A tryptophan on a strand of the target, with loops of the antibody gathered around it, is the landmark of this site. The target is an FHA domain-containing protein from Microbacteriaceae, possibly just one domain of it, and the binder is an antibody Fv.

Target sequence: MESGGSIPRLITIGAGDPDISRNHLRVAVEGDTVVVTDLHSRNGTHVVAPGKPPVKLRAGEPTPVLTGTVMDLGGGWTIQVVGE

Starting design: VH: QVQLVQSGAEVKKPGSSVKVSCKASGGIFSNLAISWVRQAPGQGLEWMGWINVGSGTTNYAQKFQGRVIITADESSNTAYMELNSLKSEDTAVYYCAKTPVYPIDSDYIYNLGPIDIWGQGTMVTVSS VL: DIVLTQTPLSLPVSLGDQASISCRSSQSRGGPIAIFQHHWYLQKPGQSPKLLIYKLSNRASGVPDRFSGSGSGTDFTLKISRVEAEDLGVYFCSQGTHDSSITFGAGTKLELK

The predicted pose of the binder on its target:
């Protein structure tokens, strides 16, 4: 087991916490772009782009997200796109 | 129910080191993750670092990198935090704390969860 | 790295008042993403901190229902619907992140007017 570190360019989030789906969200870093895909999660994934109201991702659809976007997976889990 | 009991207060001179112990009971020690958090008088909480007891994996806050050593001894169910090259600004109460670990993906990325059990704290005073 | 900005730093109240404490997170770097959970702790005078709210909105064992936590985006709020004397102390917001670290806000002292 490694201590915390950098996020891989491709990760599936949800494996270790029963409060979110076991396969909840796919995050891919494609060049300078972060692309997220909700993997048909139980609670869905809600995204809040800067200055915009929250919207729910369409399950299965890869969606590019901008720096500053916050994603709420439910179960108290939050992801923020921070950039380099 | 896990309980954490820390060693007693210490008075130290600048330039010396301190090693605070944290004895765990009421659970399986090798399954625990232990954080160390300090609080200078009248100040807020400052996370210093963490150890996964079973693997021995550690992570230290950048401010303490190179001065702090966090270890665990499974035979005595005791974690330790050693802080070297003490200065007067290191005067603080030092807490050990149980911190659940959440895997973010199957194998490699972890999030520390809420600190659910705190030790009673150990006052370390650094004065000439 | 996450920076947590907690407001106010001091919150004088009368018993029975509603109280509200804000915590805003900002990420300076460490991209491309940060993954985190948000929590609240209460430290009463002379005591160790204790977990109050975890994973945004869940009350820890023994925490009365007058405490609630919420958040949207990077803004997080702790509310106390009717302050009682036992609620006085310092409240800390906190986040644990994917790099196996923990960050605390500076604290809000809830105190009598």
């Amino acid at each position: 087991m490694e201590s915390g570190g950098s996020i891989p360019r491709l990760i599936t989030i949800g494996a270790g916490d029963p409060d979110i789906s076991r396969n909840h969200l796919r995050v891919a870093v494609e060049g300078d772009t972060v692309v997220v895909t909700d993997l048909h999660s139980r609670n869905g994934t809600h995204v809040v782009a800067p200055g915009k109201p929250p919207v729910k991702l369409r399950a299965g659809e890869p969606t590019p997200v901008l720096t500053g976007t916050v994603m709420d997976l439910g179960g108290g889990w939050t992801i923020q796109v921070v950039g380099e | 129910q896990v309980q954490l009991v820390q060693s007693g207060a210490e008075v130290k001179k600048p330039g010396s080191s301190v090693k605070v112990s944290c004895k765990a009971s009421g659970g399986i020690f090798s399954n625990l993750a232990i954080s160390w958090v300090r609080q200078a008088p009248g100040q807020g909480l400052e996370w210093m670092g963490w150890i996964n007891v079973g693997s021995g994996t550690t992570n230290y806050a950048q401010k303490f990198q190179g001065r702090v050593i966090i270890t665990a001894d499974e035979s005595s169910n005791t974690a330790y935090m050693e802080l070297n090259s003490l200065k007067s600004e290191d005067t603080a109460v030092y807490y050990c704390a149980k911190t659940p670990v959440y895997p973010i993906d199957s194998d490699y990325i972890y999030n520390l969860g809420p600190i659910d059990i705190w030790g009673q704290g150990t006052m370390v005073t650094v004065s000439s | 790295d996450i920076v947590l900005t907690q407001t106010p730093l001091s919150l004088p109240v009368s018993l029975g008042d509603q109280a509200s404490i804000s915590c805003r997170s900002s990420q300076s770097r460490g991209g491309p993403i940060a993954i985190f959970q948000h929590h609240w702790y209460l430290q009463k005078p002379g005591q160790s901190p204790k977990l109050l709210i975890y994973k945004l909105s869940n009350r820890a064992s023994g925490v009365p229902d007058r405490f609630s936590g919420s958040g949207s985006g990077t803004d997080f709020t702790l509310k106390i619907s009717r302050v009682e004397a036992e609620d006085l102390g310092v409240y800390f917001c906190s986040q644990g992140t994917h790099d196996s670290s923990i960050t605390f806000g500076a604290g809000t002292k809830l105190e009598l007017k």

The structures are computed, and every change in binding reflects a model's judgment of a variant's interface, not a measurement. Numbering runs sequentially along each chain, without an antibody numbering scheme. Binder residues are marked heavy or light, and each variant is compared with the reference, the best design so far.

At the start, light CDR1 runs along the target strand that follows Trp77, pairing backbone to backbone. Heavy CDR3 covers target Ile11, Ile13 and Trp77, while light Lys55 forms salt bridges with target Asp17 and Asp19.

## Amides out and in

What happens if heavy Asn111 goes to Val and light Asp99 to Asn?

Prediction: The pair is expected to enhance affinity. In CDR3, heavy Val111 rests on target Trp77 as Asn did, and a nonpolar side chain may suit the indole ring better. Light 99, also in CDR3, trades contact with target Gly4 for a faint touch on Gly5. Neither mutation can be credited separately, and both enter the reference.

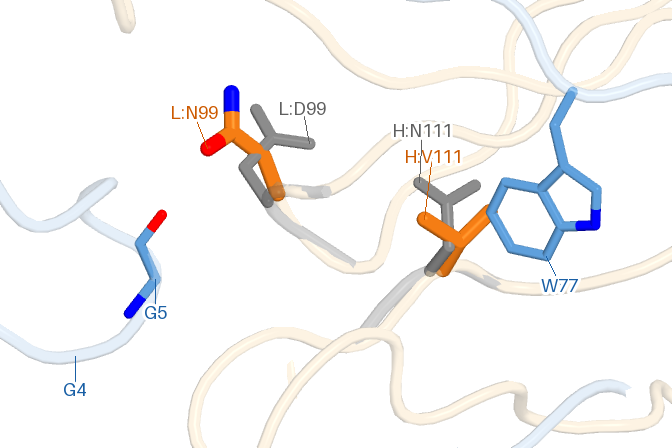
Light Asp99 to Asn and heavy Asn111 to Val with target Gly4, Gly5 and Trp77; in the close-ups, old side chains are gray, new ones orange and target residues blue. The close-ups each come from a single predicted structure, whose polar contacts are dashed; a bond that most other predictions lack is treated as absent in the text.

## A glycine in light CDR1

How does light Gly31 to Phe fare?

Prediction: It is predicted to weaken binding. Glycine only grazes target Val82, Gly83 and Glu84, whereas Phe lies against target Arg9 and Ile11. Meanwhile light Ile33 and His98 lose target Ile7, and heavy Ile104 loses its backbone hydrogen bond to target Gly14. The ring seems to gain its contacts by displacing others.

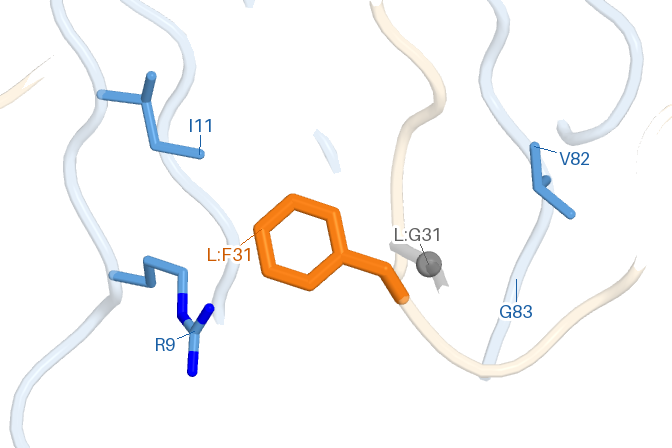
Light Gly31 to Phe with target Arg9, Ile11, Val82 and Gly83.

## Around the aspartate loop

What follows from heavy Pro103 to Gln together with light Lys55 to Asp?

Prediction: The predicted effect is strongly negative. In the reference, heavy Pro103 lies against target Gly16, and light Lys55, in CDR2, pairs with target Asp17 and Asp19. The variant cannot be placed reliably on the target. Putting a carboxylate beside those aspartates plausibly causes repulsion, though losing the proline may also matter.

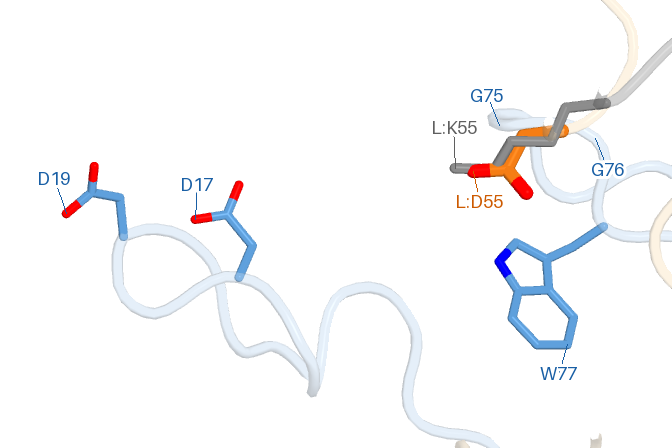
Light Lys55 to Asp with target Asp17, Asp19, Gly75, Gly76 and Trp77.

## Neighbours of target Ile7

And light Pro32 to Val, combined with light His98 to Asn?

Prediction: This variant underperforms in silico. Both original residues touch target Ile7, and neither replacement does. Light Val32 keeps target Val29 and the backbone bonds to Val82 and Gly83, but light Asn98 finds no lasting partner. The heavy Ile104 bond to target Gly14 also disappears. Uncovering Ile7 may be the cost, though the mutations cannot be separated.

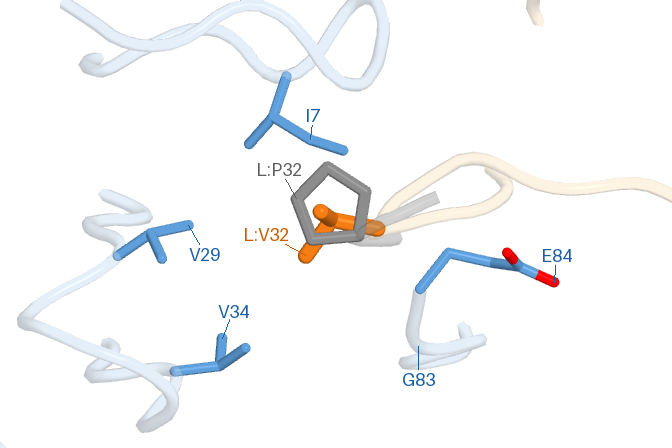
Light Pro32 to Val with target Ile7, Val29, Val34, Gly83 and Glu84.

## Hydrophobic for hydrophobic

What do heavy Ile104 to Phe and light Leu56 to Met do together?

Prediction: They are expected to reduce affinity. Heavy Phe104 keeps target Trp77 and reaches Ile13, but lacks the backbone bond that Ile makes to target Gly14. Light 56 merely shifts a glancing contact from target Gly76 to Thr78. Elsewhere, light Arg29 gains target Glu84 and light Pro32 loses Ile7. These mixed changes point to no single cause.

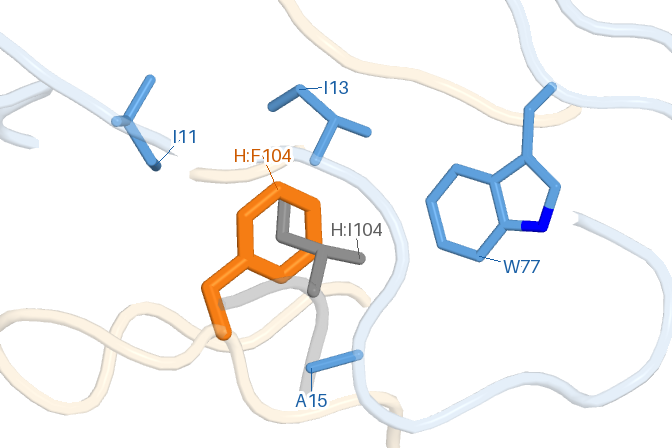
Heavy Ile104 to Phe with target Ile11, Ile13, Ala15 and Trp77.

## Along the paired strand

What about two conservative mutations, light Ile35 to Leu and light Phe36 to Tyr?

Prediction: They are predicted to be very harmful. Yet light Leu35 keeps target Trp77 and Ile79 and adds Ile13, while light Tyr36 retains both the packing and the backbone bond with target Thr78. Heavy Ile104 loses its bond to target Gly14, but the contacts hardly explain so large a drop. One possibility is that β-branched Ile supports an extended backbone better than Leu.

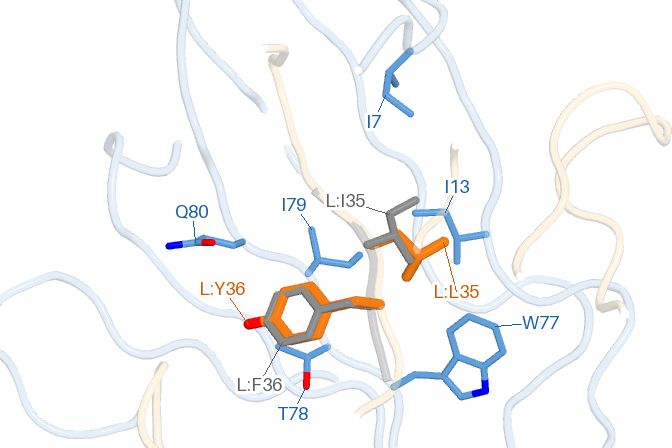
Light Ile35 to Leu and Phe36 to Tyr with target Ile7, Ile13, Trp77, Thr78, Ile79 and Gln80.

## The end of light CDR1

What is the effect of light His38 to Arg?

Prediction: The mutation is predicted to strengthen binding. Histidine scarcely reaches target Gly76, whereas the longer Arg forms a hydrogen bond with target Thr78, a likely source of the gain. Heavy Ile104 picks up target Ile13 and loses its bond to Gly14, so losing that bond does not always mean a poorer design. Light Arg38 joins the reference.

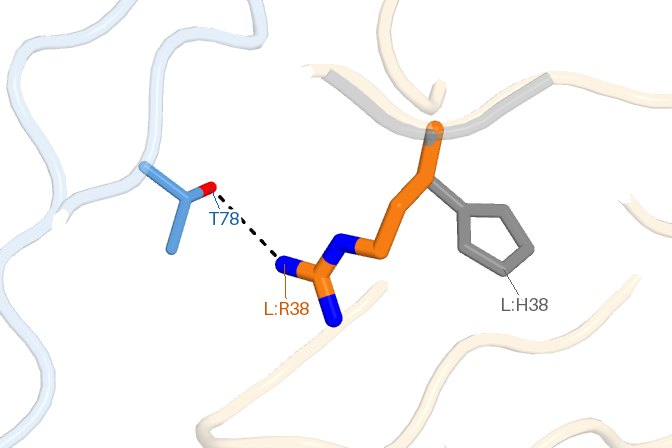
Light His38 to Arg with target Thr78.

## A ring in light CDR2

How does light Lys55 to Phe compare, on its own?

Prediction: It is expected to reduce affinity sharply. Phe cannot replace the salt bridges to target Asp17 and Asp19, and the model finds no dependable binding arrangement. This single mutation isolates the lysine's importance. Together with the earlier Asp variant, it suggests that this acidic loop needs a positive partner.

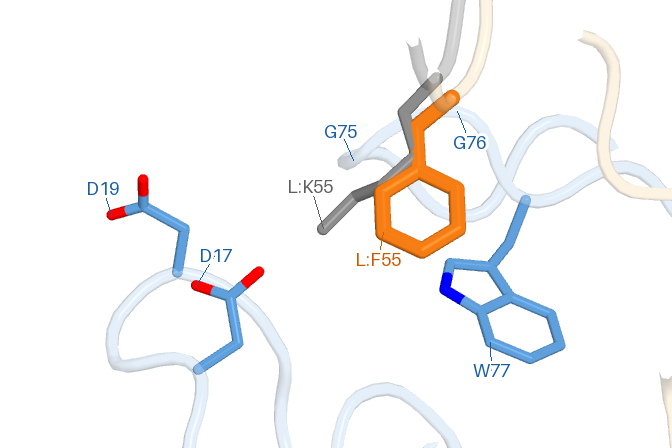
Light Lys55 to Phe with target Asp17, Asp19, Gly75, Gly76 and Trp77.

## Two charges made neutral

What comes of heavy Asp105 to Asn with light Arg29 to Leu?

Prediction: The combination is predicted to be helpful. Heavy Asp105 lies on target Ile11 and Thr12, and Asn keeps only Ile11. Light 29 just brushes target Val82 before and after. A neutral amide may be easier to accommodate against isoleucine than a charge, but the contacts show no clear gain, and either mutation could be responsible. Both pass into the reference.

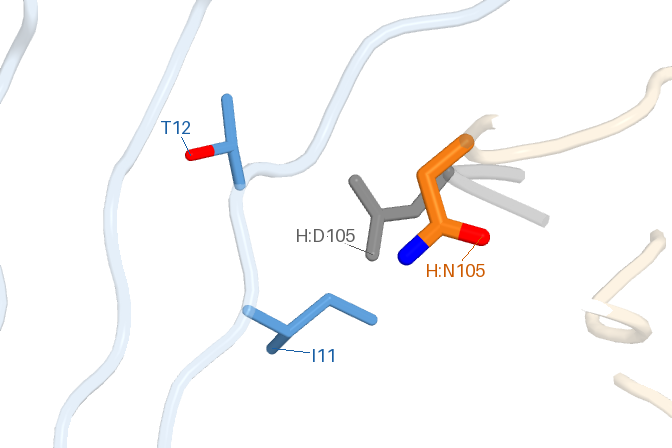
Heavy Asp105 to Asn with target Ile11 and Thr12.

## Facing the tryptophan

What if heavy Val111 goes to His?

Prediction: The variant underperforms badly in silico. Histidine still contacts target Trp77, as Val does, while light Gln27 loses target Val82. Asn, Val and His all reach the indole, so contact alone is not enough. A compact nonpolar side chain probably fits here better than a larger polar ring.

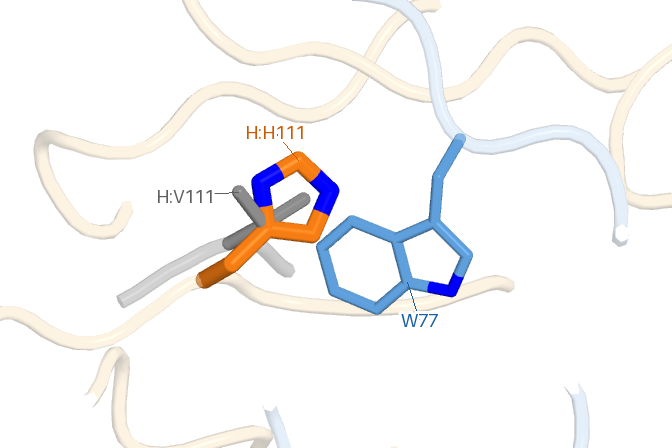
Heavy Val111 to His with target Trp77.

## Heavy CDR2 and CDR3

Where do heavy Thr57 to Ile and heavy Pro100 to Val lead?

Prediction: The pair is predicted to be harmless, with no gain either. Neither position holds a steady contact with the target, before or after. Light Gln27 loses a hydrogen bond to target Gln80 at no evident cost, and the reference stands.

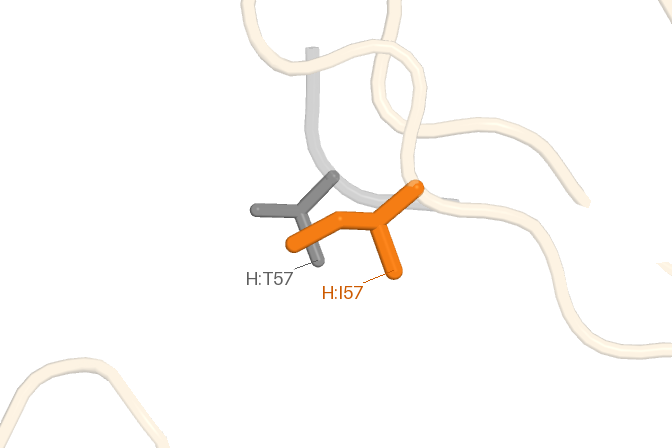
Heavy Thr57 to Ile, with no target residue near enough to draw.

## A proline and an isoleucine

How do heavy Pro103 to Tyr and light Ile35 to Leu behave together?

Prediction: They are predicted to weaken binding greatly. Heavy Pro103 skims target Gly14, Ala15 and Gly16, and light Ile35 nestles against target Ile13, Trp77 and Ile79. The variant has no trustworthy modelled position. Both variants that replace this proline fall steeply, as do both with light Leu35, but each carries another mutation, so the blame remains uncertain.

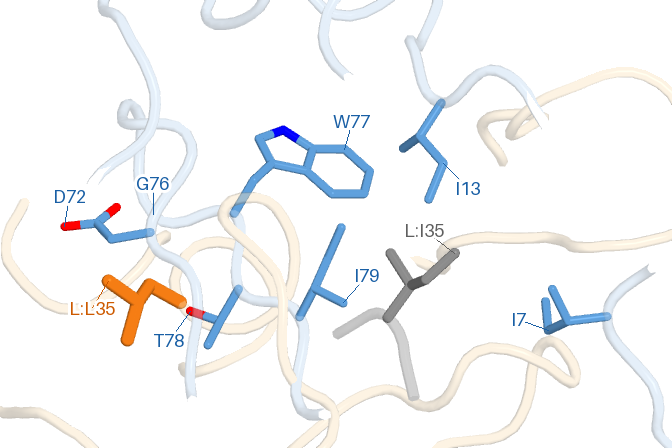
Light Ile35 to Leu, with the variant laid onto the earlier design's pose, near target Ile7, Ile13, Trp77, Thr78 and Ile79.

## A threonine by itself

What does heavy Thr57 to Ile do alone?

Prediction: The predicted effect is neutral. Neither side chain engages the target consistently, so the added hydrophobic surface presumably has nothing to bury itself against. The reference keeps Thr.

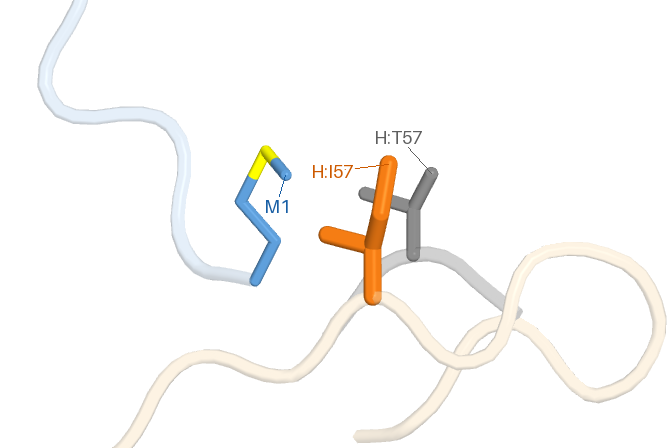
Heavy Thr57 to Ile with target Met1.

## A charge in heavy CDR1

And if heavy Ala33 to Asp accompanies heavy Thr57 to Ile?

Prediction: Affinity is expected to stay about the same. Both positions remain without a stable target partner. Heavy Ile109 loses target Pro8 and light Ile35 loses target Ile13, apparently without consequence. Neither mutation is kept.

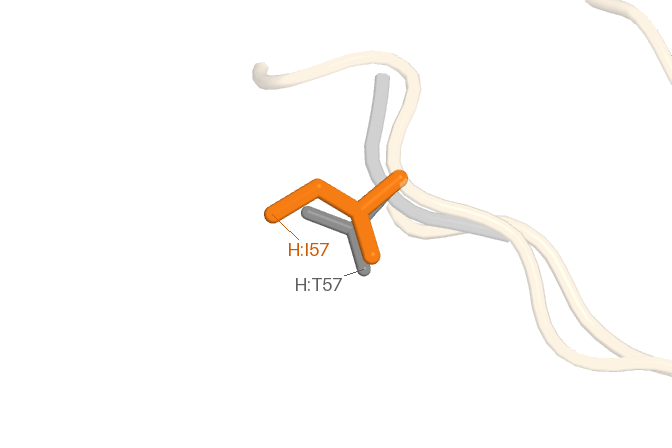
Heavy Thr57 to Ile, with the old binder laid onto the new pose and no target residue near enough to draw.

## A proline in heavy CDR3

What happens with heavy Leu112 to Pro?

Prediction: It performs much like the reference in silico. Unlike its neighbour heavy Val111, this position makes no regular target contact as either residue. Light Ile35 again lets go of target Ile13, and the loop seems to tolerate proline's constraint. Leu stays.

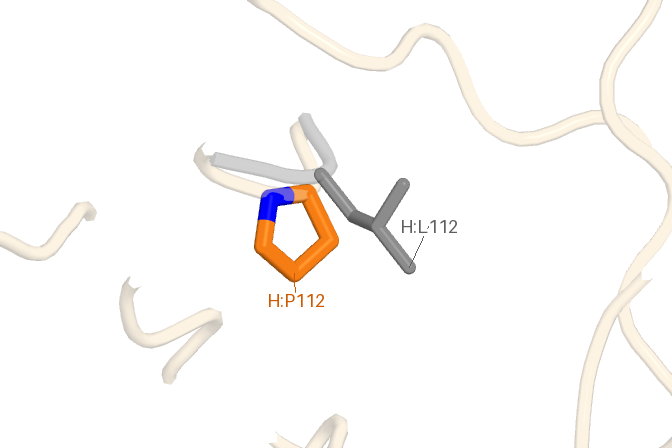
Heavy Leu112 to Pro, with no target residue near enough to draw.

## The middle of heavy CDR3

What results from heavy Asn105 to Tyr plus heavy Ile109 to Gln?

Prediction: The predicted effect is severely negative. In the reference, heavy Asn105 sits on target Ile11, and heavy Ile109 covers target Ile7 and Pro8. No convincing complex emerges for the variant. Tyr may crowd the surface, or polar Gln may suit the hydrophobic patch poorly.

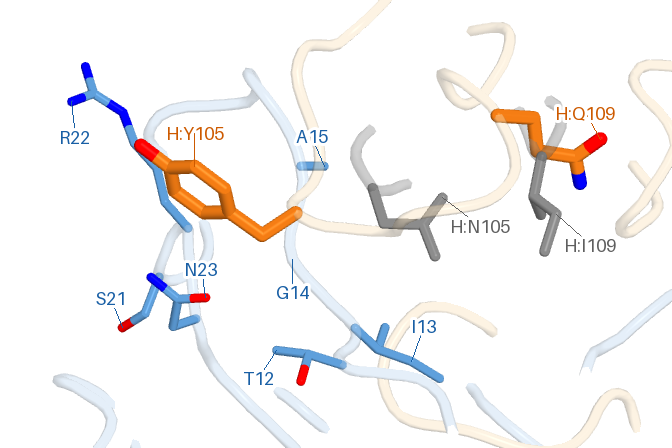
Heavy Asn105 to Tyr and Ile109 to Gln, with the variant laid onto the earlier design's pose, near target Thr12, Ile13, Gly14, Ala15 and Arg22.

## What this target asks of a binder

The best design carries heavy Asp105 to Asn and Asn111 to Val, with light Arg29 to Leu, His38 to Arg and Asp99 to Asn. It is predicted to bind far better than the starting design, through a confidently modelled interface.

Final design: VH: QVQLVQSGAEVKKPGSSVKVSCKASGGIFSNLAISWVRQAPGQGLEWMGWINVGSGTTNYAQKFQGRVIITADESSNTAYMELNSLKSEDTAVYYCAKTPVYPINSDYIYVLGPIDIWGQGTMVTVSS VL: DIVLTQTPLSLPVSLGDQASISCRSSQSLGGPIAIFQRHWYLQKPGQSPKLLIYKLSNRASGVPDRFSGSGSGTDFTLKISRVEAEDLGVYFCSQGTHNSSITFGAGTKLELK

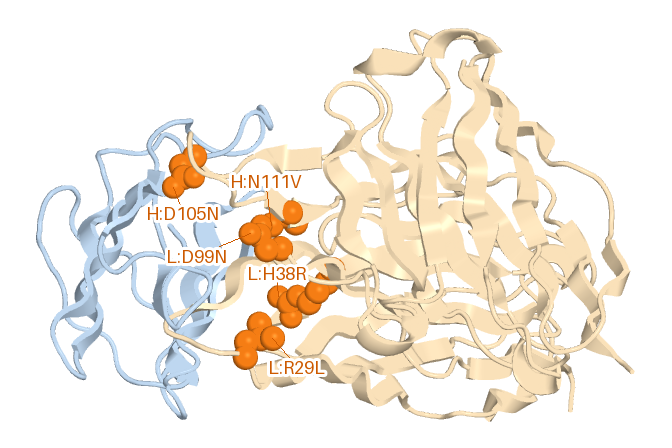
The whole final complex, with the target pale blue, the binder pale orange and side chains that differ from the start as orange spheres.

The predictions favor a light CDR1 that pairs its backbone with target Thr78, Gln80, Val82 and Gly83. They favor keeping Gly at light 31, with light Pro32, Ile33, Ile35 and Phe36 supplying nonpolar packing. Around target Trp77, they favor heavy Tyr102, Ile104 and a compact Val111, while heavy Ile109 and light His98 help cover target Ile7. Among polar contacts, single mutations give the clearest support to light Lys55 against target Asp17 and Asp19, and to light Arg38 reaching target Thr78.

The predictions argue against removing the positive charge at light 55, or placing Phe at light 31 or His at heavy 111. Paired mutations also counsel caution with Leu at light 35, replacements for heavy Pro103, and bulk at heavy 105 combined with polarity at heavy 109. The substitutions tried at heavy 33, 57, 100 and 112, which lack steady target contacts, offer no predicted gain.